# Substitutions in an antibody Fv against a DUF937 protein

The target is a DUF937 domain-containing protein from Litoribacter ruber, possibly a single domain of it.

Target sequence: MIYKLIQQVSPELLGKFTSQFGLNADQAGKAVETTKESLQGSVVSEFTKGNVDGLLSVLNKGSGAAGNTVFANMANNLTGDYVKKLGLPDGIAEQMTGFALPFILNKFTGQTGGKVDKADLTKLLGGAAMGSVKDKVGGFLKGFGK

Starting Fv: VH: QVQLQQPGTDLVKPGASVKLSCKASGYTFTDNFMHWVKQRPGQGLEWIGNINPFTGATNQNEKFKNKATLTVDKSSSTAYMHLSSLTSEDSAVYYCAIGRRKVSYWGQGTTLTVSS VL: DIVMTQSQKFMSTSVGDRVSVTCKASQNDFVNVAWYQQKPGQSPKALIYSTSKRASGVPDRFTGSGSGTDFTLTISDVQSEDLTEYFCEQRFLGIYTFGGGTKLEIK

Here is the predicted structure of the unmutated complex.
């Protein structure tokens, strides 16, 4: 869902990571994978905690304290994952998050028209085996990335 | 200790240009974007832009794209802001700053006066 | 482009009070808000990042929150040193915007 979108926009992310943030090709590739894993982890975590309304608010560009909290948590997690997995300085990682997270969410909202409901989210997350969620997020997009 | 050293004042005439400096010490210069902020007397803060000292790539407030040019000199750990076609509207304190997360460090600011 | 509005330029309060400084984003574009304190003649000092996280060394009486386009800096148990100016700041796609500022004054 979001992770299929990240694969679709990977060329734009790679371009920004290299030109604006000074990552070489290997680092930029790892940054894209880190972004997928971090966002997957955040979505699963919020859903598992029962923060479905907050998660839907973020995914639909909606208003609400729960949505703002989820967005802030996703941003903090992504920044931390850039530091831990790529060894980036905090200042660089924070700037990368400030571009990447809103870029991805705005593209997602554009694709869905801001009309993801609980049934849509539950079906997508609950309909996949937990193992296959990693496969779909891990960049297997041949059936979807077209 | 992290320090951002800026000259205290600069006096220039209308129509001229000026190059403001920010010398960084106490950290690895290429580990943080350098930000520039304008504050006119009695007014709020206005973000001008930032620069990645490693790549030279910039992000800039649209208001300042024809006014300010940001550069760095990695060998001296110094960031520069060039302001062109100065008017009295450019009279302000100009800060450089790093760190946007747990810690931020700011220079003491350069007071630029544009006067005949 | 995103405008950050602090609608109250001045607010009166007393030592020991609870006060809330507000900041409104012109659109809901997945922004993270920071808050800065600035004392007269000094450089700004970071208080809050990522909407609700305190910067290093910032007392617990400072808290940040957000809902939709509305963001709040709350100061509980106001101290005399808190009677100064506060700015919100947002970031969107690498572009930063400050609010106009709110000065806290003694009642």
């Amino acid at each position: 869902m979001i992770y299929k979108l990240i694969q679709q926009v990977s060329p734009e992310l790679l371009g920004k990571f290299t030109s604006q943030f000074g990552l070489n090709a290997d680092q930029a590739g790892k940054a894209v994978e880190t972004t997928k894993e971090s966002l997957q982890g955040s979505v699963v975590s919020e859903f598992t905690k029962g923060n479905v309304d907050g998660l839907l608010s973020v995914l639909n560009k909606g208003s609400g304290a729960a949505g703002n909290t989820v967005f802030a948590n996703m941003a903090n997690n992504l920044t931390g994952d850039y530091v831990k997995k790529l060894g980036l300085p905090d200042g660089i990682a924070e700037q990368m998050t400030g571009f990447a997270l809103p870029f991805i969410l705005n593209k997602f909202t554009g694709q869905t028209g801001g009309k993801v409901d609980k049934a849509d989210l539950t079906k997508l997350l609950g309909g996949a085996a937990m193992g296959s969620v990693k496969d779909k997020v891990g960049g297997f997009l041949k059936g979807f990335g077209k | 200790q992290v320090q951002l050293q800026q000259p205290g004042t600069d006096l220039v005439k209308p129509g001229a240009s000026v190059k403001l400096s920010c010398k960084a010490s106490g950290y690895t210069f290429t580990d943080n974007f350098m930000h520039w902020v304008k504050q006119r007397p009695g007014q709020g803060l206005e973000w001008i832009g930032n620069i990645n000292p490693f790549t030279g790539a910039t992000n800039q407030n649209e208001k300042f794209k024809n006014k300010a040019t940001l550069t760095v000199d990695k060998s001296s750990s110094t960031a520069y802001m060039h302001l062109s076609s100065l008017t009295s509207e450019d009279s302000a304190v100009y800060y450089c700053a790093i760190g946007r997360r747990k810690v931020s460090y700011w220079g003491q600011g350069t007071t630029l006066t544009v006067s005949s | 482009d995103i405008v950050m509005t602090q609608s109250q330029k001045f607010m009166s309060t007393s030592v020991g009070d609870r006060v809330s400084v507000t900041c409104k984003a012109s659109q809901n574009d997945f922004v993270n808000v920071a808050w800065y304190q600035q004392k007269p003649g000094q450089s700004p000092k970071a208080l809050i990042y990522s909407t609700s996280k305190r910067a290093s060394g910032v007392p617990d009486r400072f808290t940040g929150s957000g809902s939709g386009t509305d963001f709040t800096l709350t100061i509980s148990d106001v101290q005399s040193e808190d009677l100064t100016e506060y700015f919100c700041e947002q970031r969107f796609l690498g572009i930063y915007t400050f609010g106009g500022g709110t000065k806290l004054e003694i009642k």

Numbering runs sequentially along each chain, not by an antibody scheme. Binder residues are marked heavy or light. All structures and effects here come from computation, not experiment.

The starting design sits against a largely helical surface. Heavy Phe33 rests on target Phe21, Ile92 and Gln95, while light Phe30 and Leu93 cover a hydrophobic stretch including target Phe71, Phe99, Pro102 and Phe103. Salt bridges join light Asp29 to target Lys61 and light Arg91 to target Glu94. Each variant is compared with the working design, the best so far.

## 1. Heavy p.Asn59Arg

My read on heavy p.Asn59Arg is a large loss in predicted affinity. This CDR-H2 asparagine only grazes target Gln20, yet with arginine the complex cannot be placed reliably. So slight a contact does not explain the loss, and the substitution is dropped.

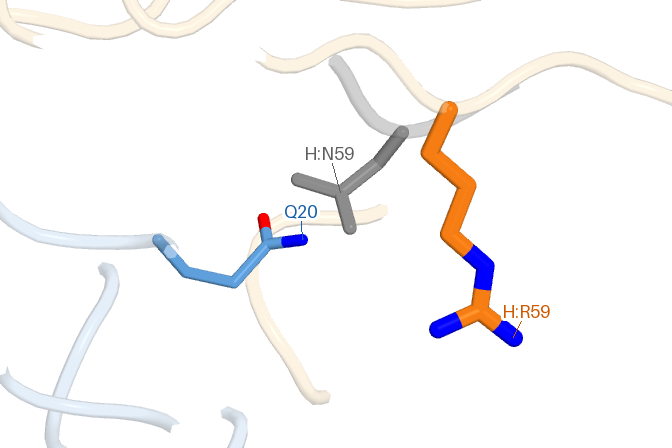
Heavy p.Asn59Arg overlaid on the earlier pose near target Gln20, with the old side chain gray, the new one orange and target residues blue. These views use one predicted model apiece and draw its polar contacts as dashes; the description keeps to bonds found in a majority of the models.

## 2. Heavy p.Asn52Arg + light p.Asn28Tyr

Judged against the working design, heavy p.Asn52Arg + light p.Asn28Tyr confers greatly diminished predicted binding. Both asparagines hydrogen-bond to target backbone, heavy Asn52 at Gln20 and light Asn28 at Lys61 and Gly62. Bulkier residues may not fit so close to the main chain, but no dependable pose emerges and blame cannot be divided. Neither is kept.

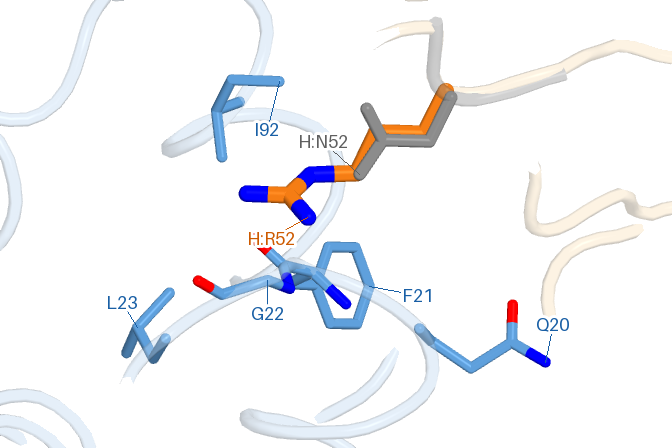
Heavy p.Asn52Arg overlaid on the earlier pose, beside target Gln20, Phe21 and Gly22.

## 3. Heavy p.Asn52Val

With heavy p.Asn52Val, the binder is expected to bind far less readily. Valine is near asparagine in size but has no amide to bond with the target Gln20 backbone, and the pose becomes uncertain. Together with the arginine variant, this suggests a need for a compact polar group. Asparagine stays.

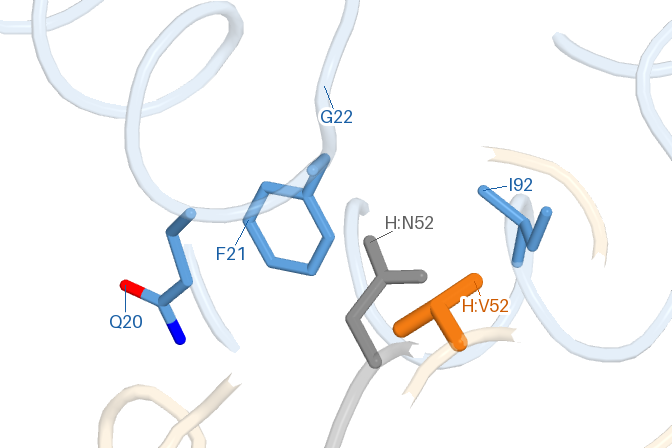
Heavy p.Asn52Val beside target Gln20, Phe21, Gly22 and Ile92.

## 4. Light p.Asn28Thr + p.Arg91Ser

For light p.Asn28Thr + p.Arg91Ser, the prediction is a steep drop in affinity. Light Arg91, in CDR-L3, engages target Glu94 through both charge and a hydrogen bond, and touches Gly98. Serine has neither that reach nor that charge, while threonine may miss the backbone bonds of light Asn28. Either could underlie the unresolved pose, and both are discarded.

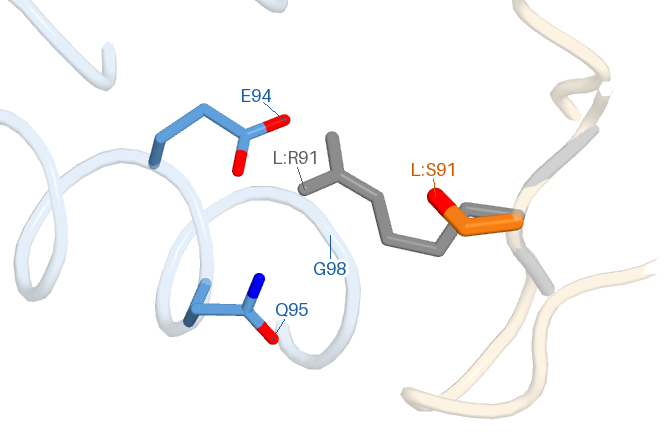
Light p.Arg91Ser overlaid on the earlier pose, near target Glu94, Gln95 and Gly98.

## 5. Heavy p.Asp31Val + light p.Asn32Trp

Against the working design, heavy p.Asp31Val + light p.Asn32Trp confers improved predicted binding. In CDR-H1, valine retains contact with target Pro89 and gains a backbone-to-backbone hydrogen bond with Gly91. In CDR-L1, tryptophan extends a contact with target Phe71 to Ala75 and Gly98, whose small size plausibly leaves room for a broad ring.

CDR-H2 also shifts: heavy Asn52 trades the target Gln20 backbone for that of Phe21, where heavy Thr55 joins it. Neither substitution can be credited alone, and both enter the working design.

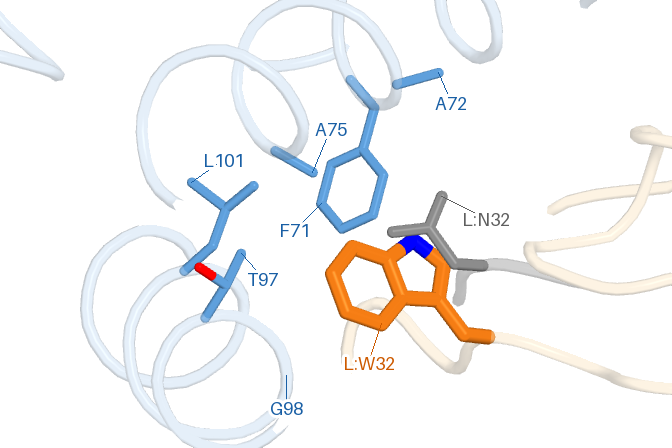
Light p.Asn32Trp among target Phe71, Ala75 and Gly98.

## 6. Light p.Trp32Ile + p.Leu93Asp

With light p.Trp32Ile + p.Leu93Asp, the binder should bind much less readily, by prediction. Isoleucine offers less surface than the ring spanning target Phe71, Ala75 and Gly98, and aspartate puts charge where leucine meets target Phe99 and Phe103. No trustworthy pose separates these effects, so the pair is set aside.

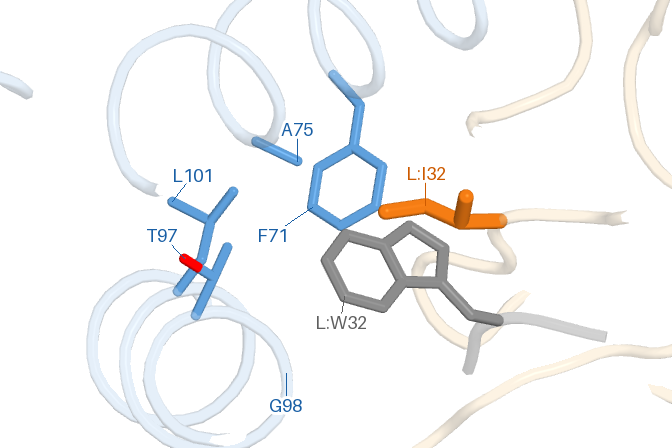
Light p.Trp32Ile near target Phe71, Ala75 and Gly98.

## 7. Light p.Ser52Ala

I read light p.Ser52Ala as making no real difference to predicted affinity. Neither side chain at this CDR-L2 position holds a steady target contact, so the hydroxyl seems dispensable. The working design is unchanged.

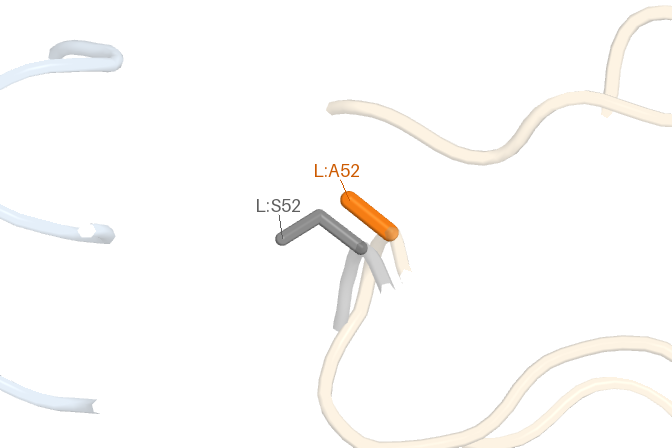
Light p.Ser52Ala, with no target residue close enough to draw.

## 8. Heavy p.Arg101Asn

Relative to the working design, heavy p.Arg101Asn diminishes predicted binding. This CDR-H3 arginine hydrogen-bonds to target Asn76, forms a salt bridge with Asp90 and lies against Glu94. Asparagine merely brushes Asp90, and some light-chain contacts disappear too. The acidic patch appears to favor length and positive charge, so arginine remains.

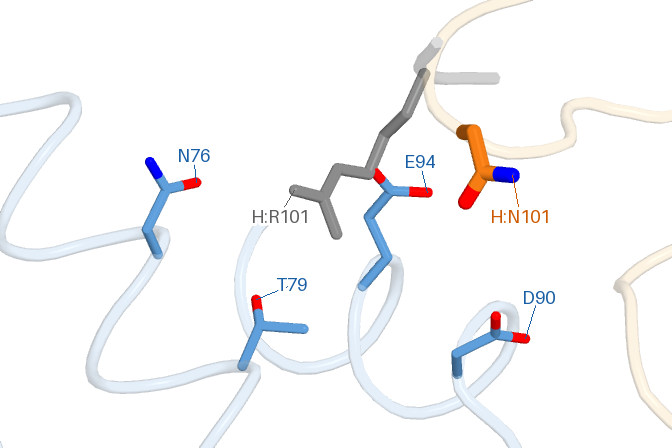
Heavy p.Arg101Asn near target Asn76, Asp90 and Glu94.

## 9. Light p.Leu93Arg

Carrying light p.Leu93Arg, the binder is modelled to bind far less readily. Leucine's greasy side chain suits target Phe99 and Phe103, whereas arginine leaves the complex without a reliable pose. As with aspartate, the cost of burying a charge is a plausible cause. Leucine is retained.

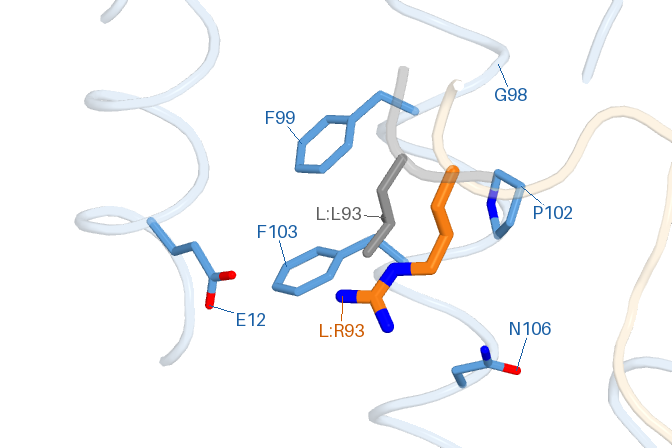
Light p.Leu93Arg near target Phe99, Pro102 and Phe103.

## 10. Heavy p.Val31Asn

My read on heavy p.Val31Asn is a gain in predicted affinity. Asparagine keeps valine's contacts with target Pro89 and Gly91, adding a hydrogen bond to Asp90 and a backbone bond to Ile92. Heavy Arg100 also gains contact with target Asp90, though a few contacts elsewhere lapse. A neutral amide can donate a bond to this acidic neighbor, which neither valine nor the original aspartate readily does. It is carried forward.

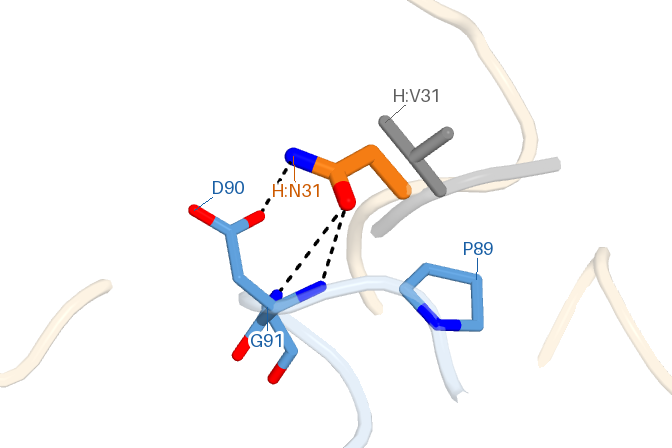
Heavy p.Val31Asn beside target Pro89, Asp90 and Gly91.

## 11. Light p.Phe30Asp

Judged against the working design, light p.Phe30Asp confers weaker predicted binding. This CDR-L1 ring nestles among target Val58, Lys61, Ala65, Phe71, Pro102 and Leu105. Aspartate gives up all of these, leaving a hydrogen bond from its backbone to target Ser63. That seems a poor trade for a filled hydrophobic pocket, and it is not adopted.

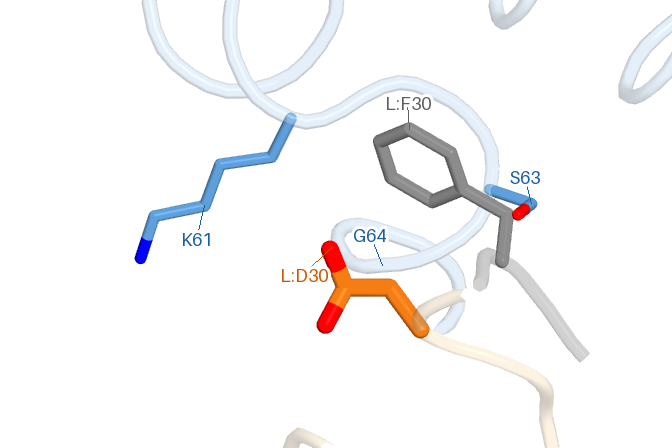
Light p.Phe30Asp near target Lys61, Ser63 and Gly64, with the old binder overlaid on the new pose.

## 12. Heavy p.Ala57Phe + light p.Tyr96Ile

With heavy p.Ala57Phe + light p.Tyr96Ile, the binder is expected to bind much less readily. Heavy Ala57 lies against target Phe21, where a ring might crowd the interface, and isoleucine cannot reproduce the hydrogen bond from light Tyr96 to target Gln95. The pose is too uncertain to tell which matters. Both are dropped.

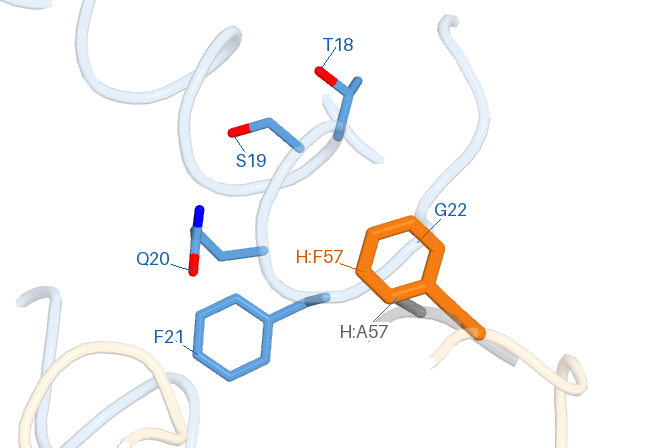
Heavy p.Ala57Phe near target Gln20, Phe21 and Gly22.

## 13. Light p.Ser52Asn

For light p.Ser52Asn, I read essentially no change in predicted affinity. Serine and asparagine both just skim target Gly67. Like the alanine variant, this points to a tolerant position at the rim. Serine stays.

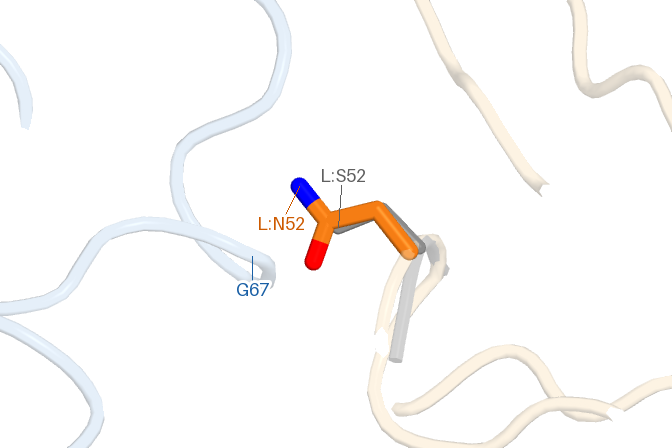
Light p.Ser52Asn near target Gly67.

## 14. Light p.Phe30Lys

Compared with the working design, light p.Phe30Lys sharply diminishes predicted binding, and no credible pose is found. Lysine brings a charged tip to the pocket around target Phe71, Pro102 and Leu105. Since both charges fare poorly here, the pocket probably wants nonpolar bulk. Phenylalanine is kept.

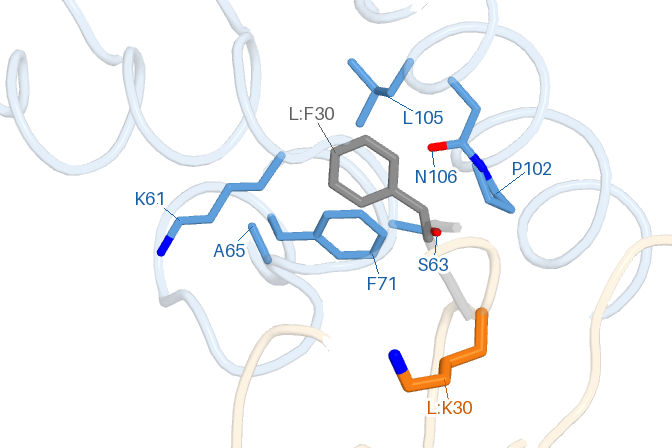
Light p.Phe30Lys among target Lys61, Phe71, Pro102 and Leu105.

## 15. Light p.Gly94Lys

Given light p.Gly94Lys, the binder is computed to bind far less readily. This CDR-L3 glycine makes only glancing contact with target Gln20 and Phe99, which hardly explains the loss of a reliable pose. The loop may need glycine's flexibility or lack room for a side chain. Glycine remains.

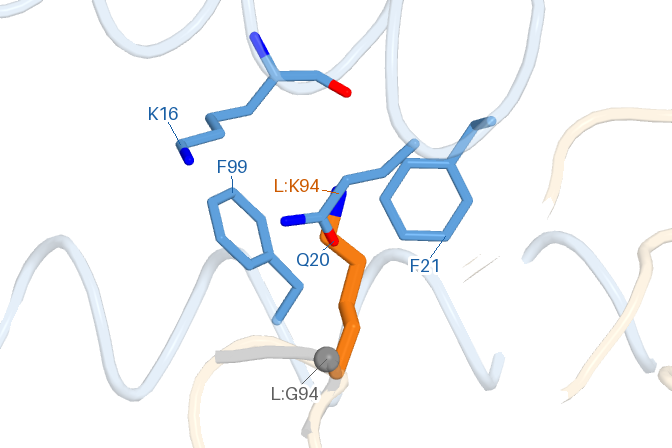
Light p.Gly94Lys overlaid on the earlier pose, near target Lys16, Gln20 and Phe99.

## 16. Light p.Leu93Asn

My read on light p.Leu93Asn is a loss in predicted affinity. Asparagine still touches target Phe99 and its backbone bonds to Gln20, but the Phe103 contact goes. Heavy Arg100 also loses its contacts with target Asp90, Gly91 and Glu94. Even uncharged polarity seems a poor substitute for leucine, which stays.

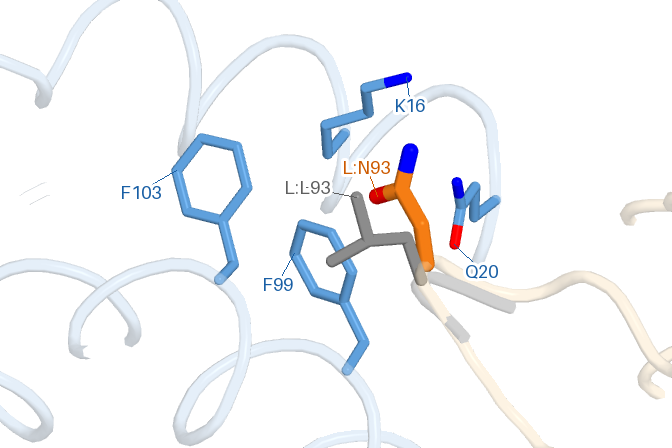
Light p.Leu93Asn near target Gln20, Phe99 and Phe103.

## 17. Heavy p.Phe54Trp

Judged against the working design, heavy p.Phe54Trp confers improved predicted binding. In CDR-H2, phenylalanine rests on target Leu88 and Pro89. Tryptophan preserves both contacts and reaches Ile92, presumably covering more of this hydrophobic patch. It joins the working design.

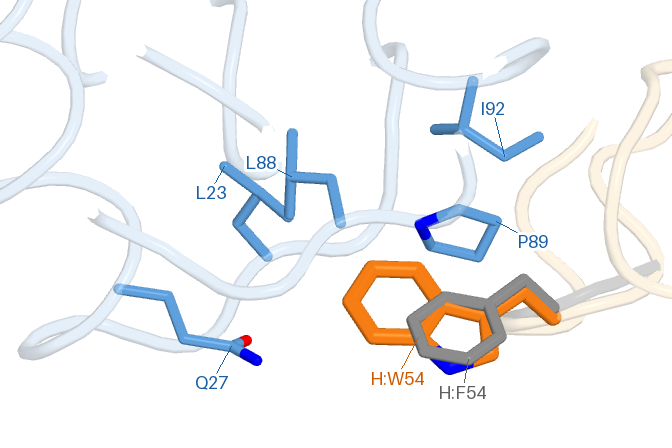
Heavy p.Phe54Trp against target Leu88, Pro89 and Ile92.

## The resulting design and what the target wants

The best design overall carries heavy p.Asp31Asn + heavy p.Phe54Trp + light p.Asn32Trp. Its predicted binding is far better than the starting design's, with a confidently modelled interface.

Final Fv: VH: QVQLQQPGTDLVKPGASVKLSCKASGYTFTNNFMHWVKQRPGQGLEWIGNINPWTGATNQNEKFKNKATLTVDKSSSTAYMHLSSLTSEDSAVYYCAIGRRKVSYWGQGTTLTVSS VL: DIVMTQSQKFMSTSVGDRVSVTCKASQNDFVWVAWYQQKPGQSPKALIYSTSKRASGVPDRFTGSGSGTDFTLTISDVQSEDLTEYFCEQRFLGIYTFGGGTKLEIK

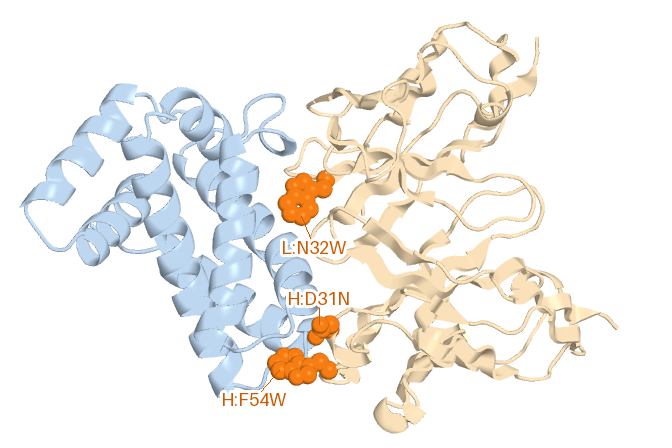
The final complex, with the target pale blue, the binder pale orange and side chains that differ from the start as orange spheres.

The predictions favor nonpolar side chains on the hydrophobic patches: light Phe30 in the pocket by target Phe71 and Pro102, light Leu93 on target Phe99 and Phe103, and heavy Trp54 over target Leu88, Pro89 and Ile92. Light Trp32 fits by target Ala75 and Gly98, although it is never tested alone.

Among polar positions, they favor compact amides at heavy 31, facing target Asp90, and heavy 52, facing the target Phe21 backbone. Arginine is preferred at heavy 101, and the final model pairs heavy Arg100 with target Asp90 and Glu94.

They argue against charge at light 30, polar or charged residues at light 93, arginine at heavy 59 and lysine at light 94. Changes at light 28, 91 and 96 and heavy 57 fare badly only in pairs, so their individual needs remain uncertain. Light 52 tolerates the small replacements tried, with no predicted gain.